# A minibinder against a Rhodobacterales RimJ/RimL family acetyltransferase

The target was a RimJ/RimL family protein N-acetyltransferase from Rhodobacterales, possibly a single domain of it.

Target sequence: MTVPILRTQRLVLRALTSKDLEDVLRYAGDYEISQWLVVVPHPYTWSDAETFLQMDLAGELGNLWVITKDDAFIGVVSTGKGLGYWLVPSCWGQGIMTEAVHSVLSFHFSDSEETEINSSYFVGNHGSRRVLEKLGFVDVGAKVQFSVSRGANVDSRVVKLSRARWGQMNG

Starting binder, 71 residues in three helices: DEDERRIRLFGRMLEGFSEMDEEDLFSRYMQLKMYLFRLKKEGSSERLYDIALRLIARVKERLREFEERRR

This is the structural model for those sequences.
């Protein structure tokens, strides 16, 4: 049930372990990151990090990878009930998230029978929008999501990527 | 008080419950699980813990409906 190691030009993606929890606490606890995420509370506690690991070990988060660069923890990506990810701010704007998610999508569509994968992002998250557009996601509508870290409803875009479109772009 | 603030938060998290898609329901499941473990660790009142458990059960029931549609 452990996700495979995925390797890219700059990155190694691997399973989450208890050794990652200090980094999870540090970075999920950074409001620069959590303000753009639906489920991550602020402040973020050890209990939250432990719950995150427990849910992953129980298979409740779907496939989840830790993203590493030069052996350093820099973020996570999952394909649970939709594509979700975050990256440490020092790594933004360098094509790193696109590179990581590309490898995950390649595995996802090779490993499963699913005909599509969905995601969403808060309006104003221009970085996430660019990543999803580069990967071939198509905007299919809007919804309102409750952001725990902001304590407020936020407008979100809903996006989808079909297996067929992925195959055309990468086949 | 803190209990009342948390109850109001739970209410806001489930606004529009009947119209949530699978991704949103899963997000609420994750949020409620985090709060449940926080409540347990803090030794919070049985009332808050029971409320959180009941909300989790409602969300899981809805998630099962999405899984059944795919079969």
């Amino acid at each position: 049930m452990t996700v495979p190691i995925l390797r890219t030009q700059r990155l190694v993606l691997r399973a989450l372990t208890s050794k990652d929890l200090e980094d999870v606490l540090r970075y999920a606890g950074d409001y620069e990151i959590s303000q753009w995420l639906v489920v991550v509370p602020h402040p973020y506690t050890w209990s939250d990090a432990e719950t995150f690991l427990q849910m992953d070990l129980a298979g409740e988060l779907g496939n989840l990878w830790v993203i590493t660069k030069d052996d350093a923890f820099i973020g996570v990506v999952s394909t649970g009930k939709g594509l979700g990810y975050w990256l440490v701010p020092s790594c933004w704007g360098q094509g790193i998230m696109t590179e990581a998610v590309h490898s995950v999508l390649s595995f996802h569509f090779s490993d499963s029978e699913e005909t599509e994968i969905n995601s969403s992002y808060f309006v104003g998250n221009h970085g996430s929008r660019r990543v999803l557009e580069k990967l071939g996601f198509v905007d299919v509508g809007a919804k309102v999501q409750f952001s725990v870290s902001r304590g407020a409803n936020v407008d979100s875009r809903v996006v989808k990527l079909s297996r067929a479109r992925w195959g055309q772009m990468n086949g | 008080d803190e209990d009342e603030r948390r109850i109001r938060l739970f209410g806001r998290m489930l606004e529009g419950f009947s119209e949530m898609d699978e991704e949103d329901l899963f997000s609420r499941y994750m949020q409620l699980k985090m709060y449940l473990f926080r409540l347990k660790k803090e030794g919070s009142s049985e009332r808050l813990y029971d409320i959180a458990l009941r909300l989790i059960a409602r969300v899981k029931e809805r998630l099962r409906e999405f899984e059944e549609r795919r079969r």

The site on the target combined a helical stretch (Ser47 to Met55), strand residues such as Lys143 and Phe146, and loops bearing Val39, Pro41, Glu60 and Lys81. All structures and outcomes here were computed, and none was measured in a lab. Each mutant carried replacements in the binder and was compared with the parent, the leading design at that point.

## E22R and Y29D

In the binder's second helix, Glu22 formed a salt bridge with target Lys81, while Tyr29 lay against target Met55 and hydrogen-bonded to target Glu60. Predicted affinity was far lower for the mutant. It could not be placed reliably, probably because each replacement put like charges together.

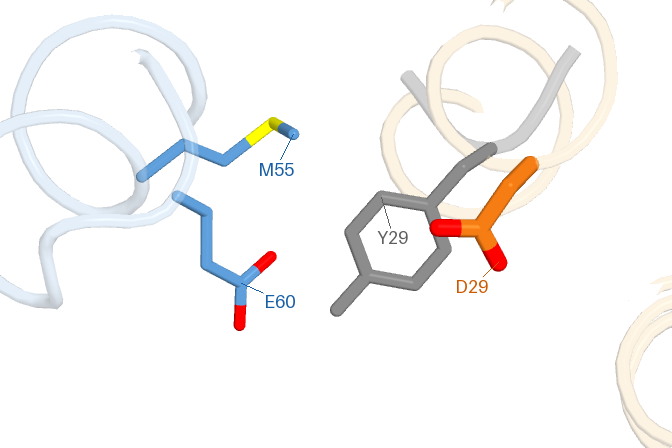
Y29D beside target Met55 and Glu60, with the old side chain gray, the new one orange and target residues blue. Throughout, dashed lines are the polar contacts of just the one model drawn; some don't hold up in repeat predictions, and the text doesn't count them.

## M13I, F26Y, S27N and F37G

Met13, in the first helix, touched target Phe146. In the second, Phe26 contacted target Glu60, Leu61 and Lys81, Ser27 grazed target Val38 and Val39, and Phe37 rested on target Thr51. This mutant came out ahead in the prediction and became the parent.

Ile13 kept its predecessor's contact, while Gly37 gave up most of its own. Tyr26 hydrogen-bonded to the target's Glu60 backbone, and Asn27 sat closer against the valines and bonded to target Gln145. These additions may have outweighed hydrogen bonds lost at binder Glu23 and Asp24, though no replacement was tested alone.

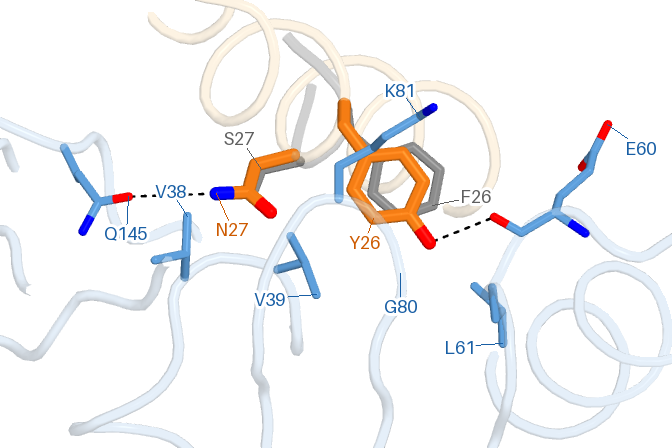
F26Y and S27N among target Val38, Val39, Glu60, Lys81 and Gln145.

## R12H and R38S

Binder Arg12 leaned on target Phe146. Binder Arg38 touched target Pro41, hydrogen-bonded to the target's Pro43 backbone and paired with target Asp48. Computed binding went down. His12 kept the ring contact and added a bond to target Asn153, but Ser38 only brushed target Ser47, making the loss of arginine's reach and charge the likelier cause.

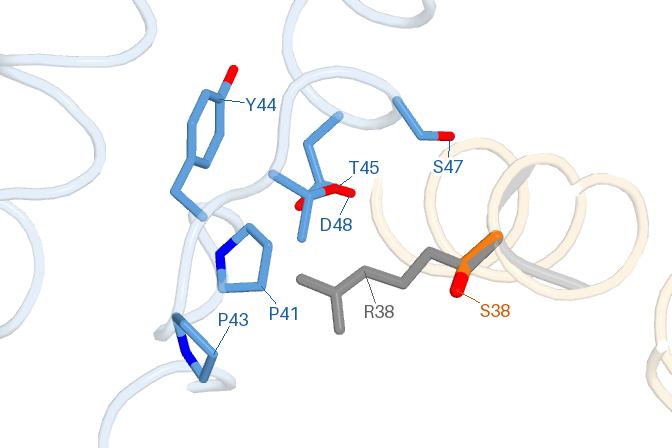
R38S near target Pro41, Pro43, Ser47 and Asp48.

## D24E and E67R

Both binder acids made salt bridges, Asp24 with target Lys143 and third-helix Glu67 with target Lys81. By the model, the mutant was less likely to bind. Glu24 merely skimmed target Val144, and Arg67 found no lasting partner. Losing both bridges probably explained the drop: even keeping the charge at position 24 did not preserve the pairing.

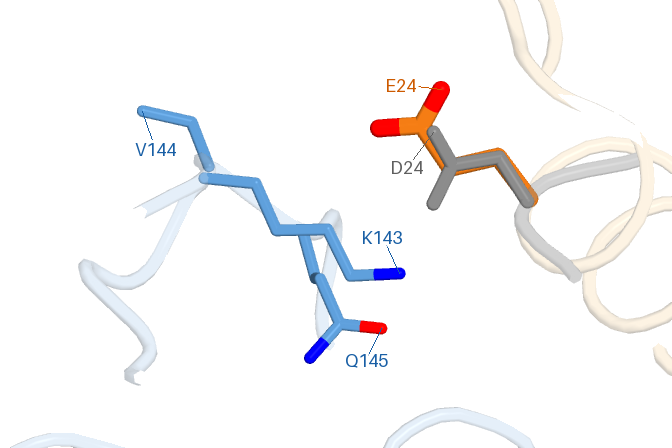
D24E beside target Lys143, Val144 and Gln145.

## M30L and M34T

Midway along the binder's second helix, Met30 touched target Val39, Met55 and Leu61, and Met34 touched target Asp48, Thr51 and Phe52. Predicted affinity was higher, and both replacements were carried forward.

Leu30 retained target Val39 and Leu61, Thr34 met target Pro41 and Asp48, and binder Lys41 reached target Ser47. Shorter, less flexible side chains may have seated the helix better, but some contacts disappeared, including binder Asp24's salt bridge, so the explanation remained uncertain.

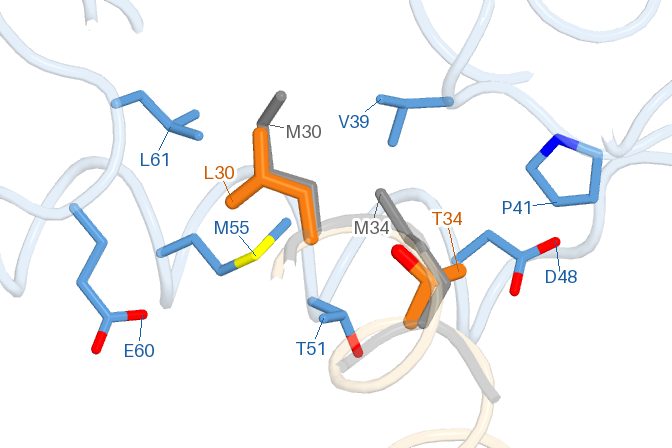
M34T and M30L against target Val39, Pro41, Asp48 and Leu61.

## D21R, Y26K, T34V and R38Y

Asp21, in a binder loop, lay just within reach of target Lys143, and Tyr26 touched target Lys81 while bonding to the target's Glu60 backbone. Thr34 contacted target Pro41 and Asp48, and Arg38 also held that acid. The mutant fell far behind in the prediction, with no dependable bound structure. New positive charges near the target's lysines and the loss of Arg38's salt bridge were plausible causes.

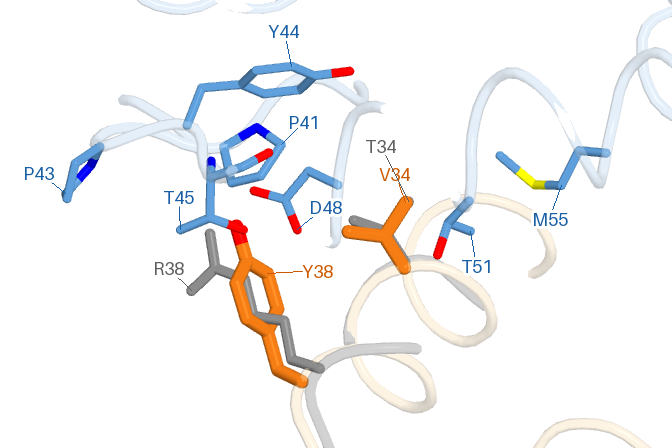
R38Y and T34V laid onto the parent's pose, near target Pro41, Pro43 and Asp48.

## E23V, L39I and Y49L

Binder Glu23 paired with target Lys143, whereas Leu39 and Tyr49, in the second and third helices, had no regular target contact. Computed binding went up, making this the new parent.

Val23 only grazed target Lys81 and Lys143, and Ile39 and Leu49 stayed off the interface. Binder Asp24 recovered its bridge to target Lys143, so one acid effectively took over from another. The contacts did not clearly account for the gain.

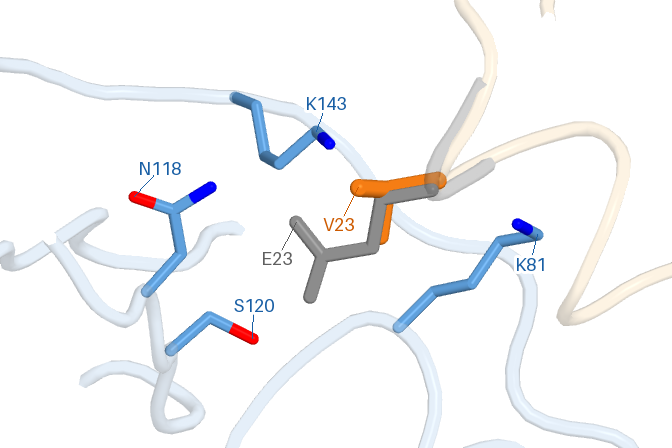
E23V near target Lys81, Ser120 and Lys143.

## E22R, N27D and R28H

In the parent, Glu22 paired with target Lys81, Asn27 lay on target Val38 and Val39, and Arg28 brushed target Phe146. The model judged this mutant much less likely to bind and gave it no trustworthy position. Arg22 again presumably repelled the lysine, and Asp27 would have pressed a charge against nonpolar side chains.

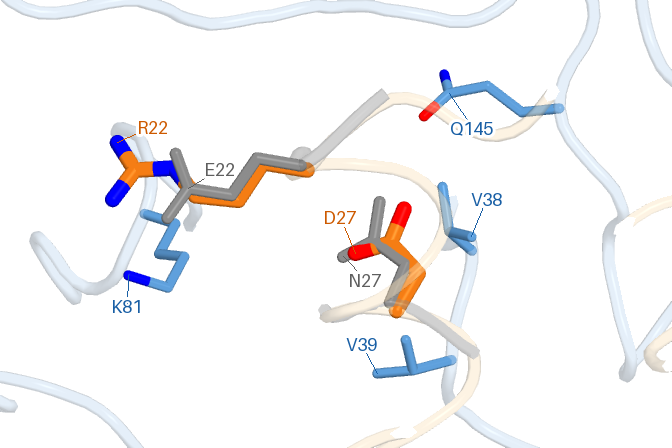
E22R and N27D laid onto the parent's pose, beside target Lys81, Val38 and Val39.

## I13R and R38H

Binder Ile13 rested on target Phe146, and binder Arg38 linked the target's Pro43 backbone and Asp48. Computed binding dropped sharply. Arg13 still touched the ring and bonded to target Asn153, but binder Arg12 lost its ring contact. His38, shorter than arginine and mostly uncharged, kept neither polar link, which probably contributed.

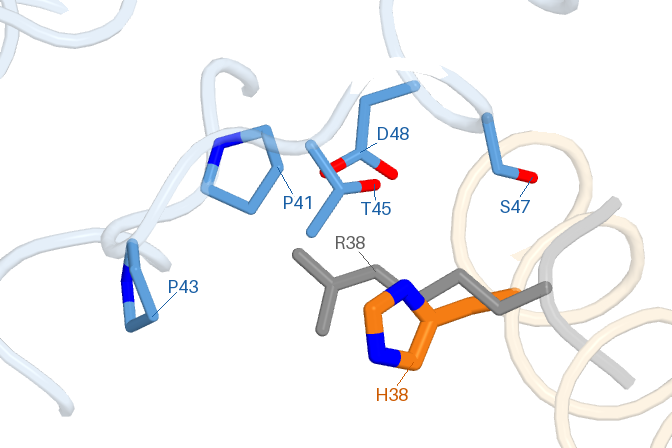
R38H near target Pro43, Thr45, Ser47 and Asp48.

## D21S, Y26E, R28H and L30N

Binder Asp21 now paired with target Lys143, Tyr26 bonded to the target's Glu60 backbone, Arg28 skimmed target Phe146, and Leu30 nestled against target Val39 and Leu61. Predicted affinity was much lower, and no reliable complex emerged. A polar asparagine likely suited the hydrophobic patch poorly, although the removal of Asp21's charge and Tyr26's ring could also have mattered.

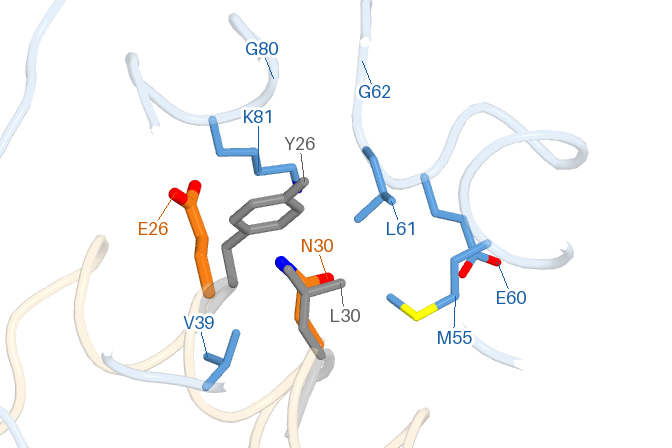
L30N and Y26E with target Val39, Glu60, Leu61 and Lys81.

## V23T, Y26E, L63Q and R70K

All of these binder positions lay near target Lys81: Val23 and Leu63 touched it lightly, Tyr26 leaned on it while bonding to the target's Glu60 backbone, and Arg70 brought a like charge close. The mutant came out behind in the prediction.

Thr23 and Lys70 behaved like their predecessors, and Gln63 drifted out of contact. Glu26 still touched the lysine but lost the backbone hydrogen bond, the most evident candidate for the decline.

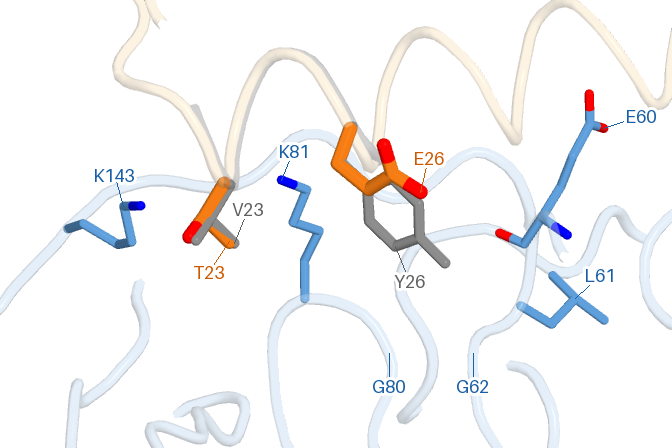
Y26E and V23T near target Glu60, Lys81 and Lys143.

## D3E and E46K

Neither Asp3, in the binder's first helix, nor Glu46, in its third, had a persistent target contact. Computed binding was essentially unchanged, and the parent was kept. Both new residues also stayed clear of the target, which probably explained why even a charge reversal was tolerated.

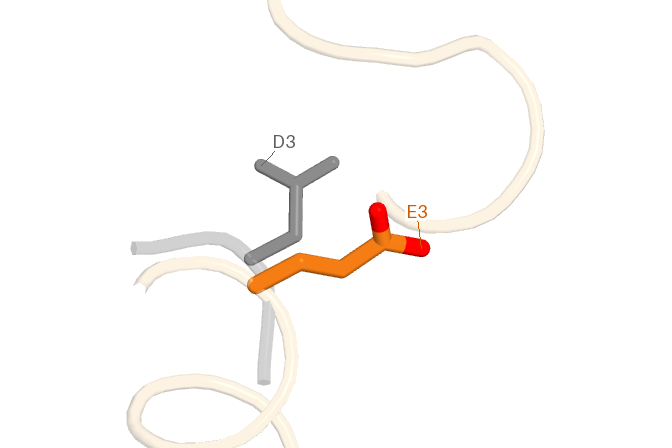
D3E, with no target residue close enough to be drawn.

## N27H, R28Q, K33Y and R38N

Binder Asn27 contacted target Val38 and Val39, and Arg28 grazed target Phe146. Binder Lys33 lay on target Met55 and paired with target Glu60, while Arg38 paired with target Asp48. By the model, the mutant was far less likely to bind.

His27 kept the valine contacts, Gln28 touched nothing consistently, Tyr33 spread over target Thr51, Met55 and Glu60, and Asn38 bonded to target Ser47. This apparently could not offset losing both salt bridges, along with the contacts of binder Leu9 and Ile13 with target Phe146.

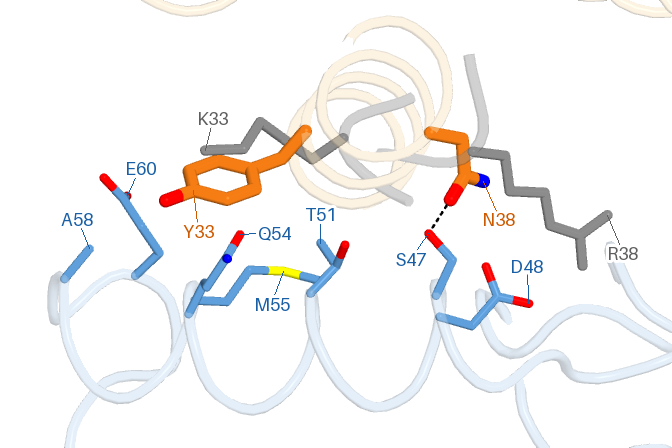
K33Y and R38N among target Ser47, Asp48, Thr51, Met55 and Glu60.

## Y26L, Q31L, R38H and K41Q

Binder Tyr26 hydrogen-bonded to the target's backbone at Glu60, Gln31 at Val38 and Phe146, and Arg38 at Pro43. Binder Arg38 and Lys41 also paired with target Asp48 and Glu50, respectively. Predicted affinity was far lower, and the binder's placement was uncertain. Leucine side chains cannot form hydrogen bonds, and with both positive charges gone too, the mutant probably lacked polar anchors.

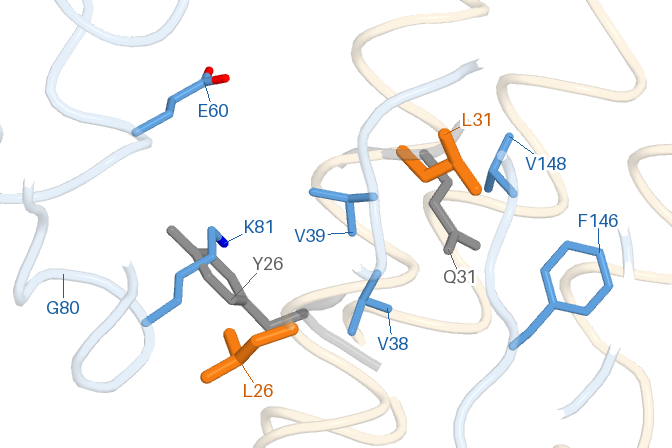
Q31L and Y26L near target Val38, Val39, Glu60, Lys81 and Phe146.

## K41S and L55D

Binder Lys41 touched target Ser47 and paired with target Glu50, while Leu55, in the binder's third helix, made no sustained target contact. The mutant finished about level in the prediction and was not adopted. Ser41 only brushed target Ser47, Asp55 remained off the interface, and binder Arg38 gained contact with target Pro41. The bridge to target Glu50 therefore seemed dispensable.

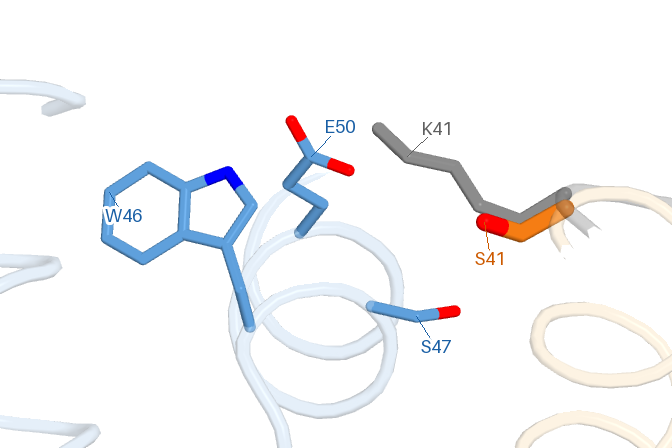
K41S beside target Trp46, Ser47 and Glu50.

## The final design and what the predictions favored

The best design carried M13I, E23V, F26Y, S27N, M30L, M34T, F37G, L39I and Y49L. It came out far ahead of the start in the prediction, with a confidently modelled interface.

Final sequence: DEDERRIRLFGRILEGFSEMDEVDLYNRYLQLKTYLGRIKKEGSSERLLDIALRLIARVKERLREFEERRR

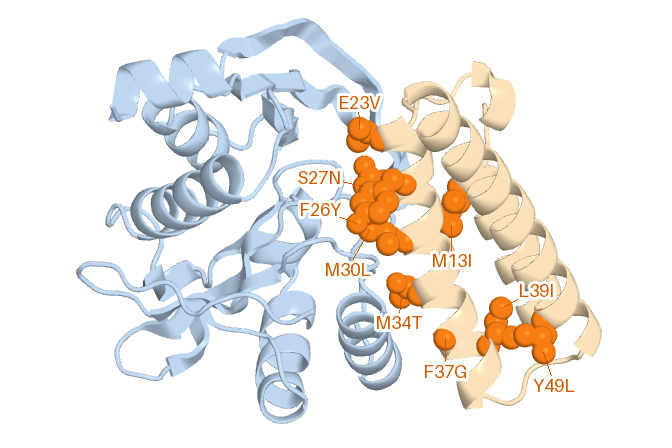
The final complex, with the target pale blue, the binder pale orange and side chains that differ from the start as orange spheres.

The predictions favored an interface carried by the binder's second helix, with first-helix Leu9, Arg12 and Ile13 covering target Phe146. Along the second helix, they favored hydrophobic Leu30 against target Val39 and Leu61, compact residues at 34 and 37, and neutral Asn27 over the target's valines. Binder Tyr26 and Gln31 supplied hydrogen bonds to the target's backbone, and Tyr29 one to target Glu60.

Charges were best matched locally: acids at binder positions 21 and 24 for target Lys143 and at 22 and 67 for target Lys81, lysine at 33 for target Glu60, and a long, positive arginine at 38 for target Asp48. Every mutant that replaced Arg38 or Tyr26 fell behind, whereas binder positions 3, 41, 46 and 55 tolerated change. Since replacements always came in groups, single-position preferences remained inferences. The predictions argued against adding like charges beside the target's lysines or Glu60, putting polar side chains on its hydrophobic patch, and removing the groups that bonded to its backbone.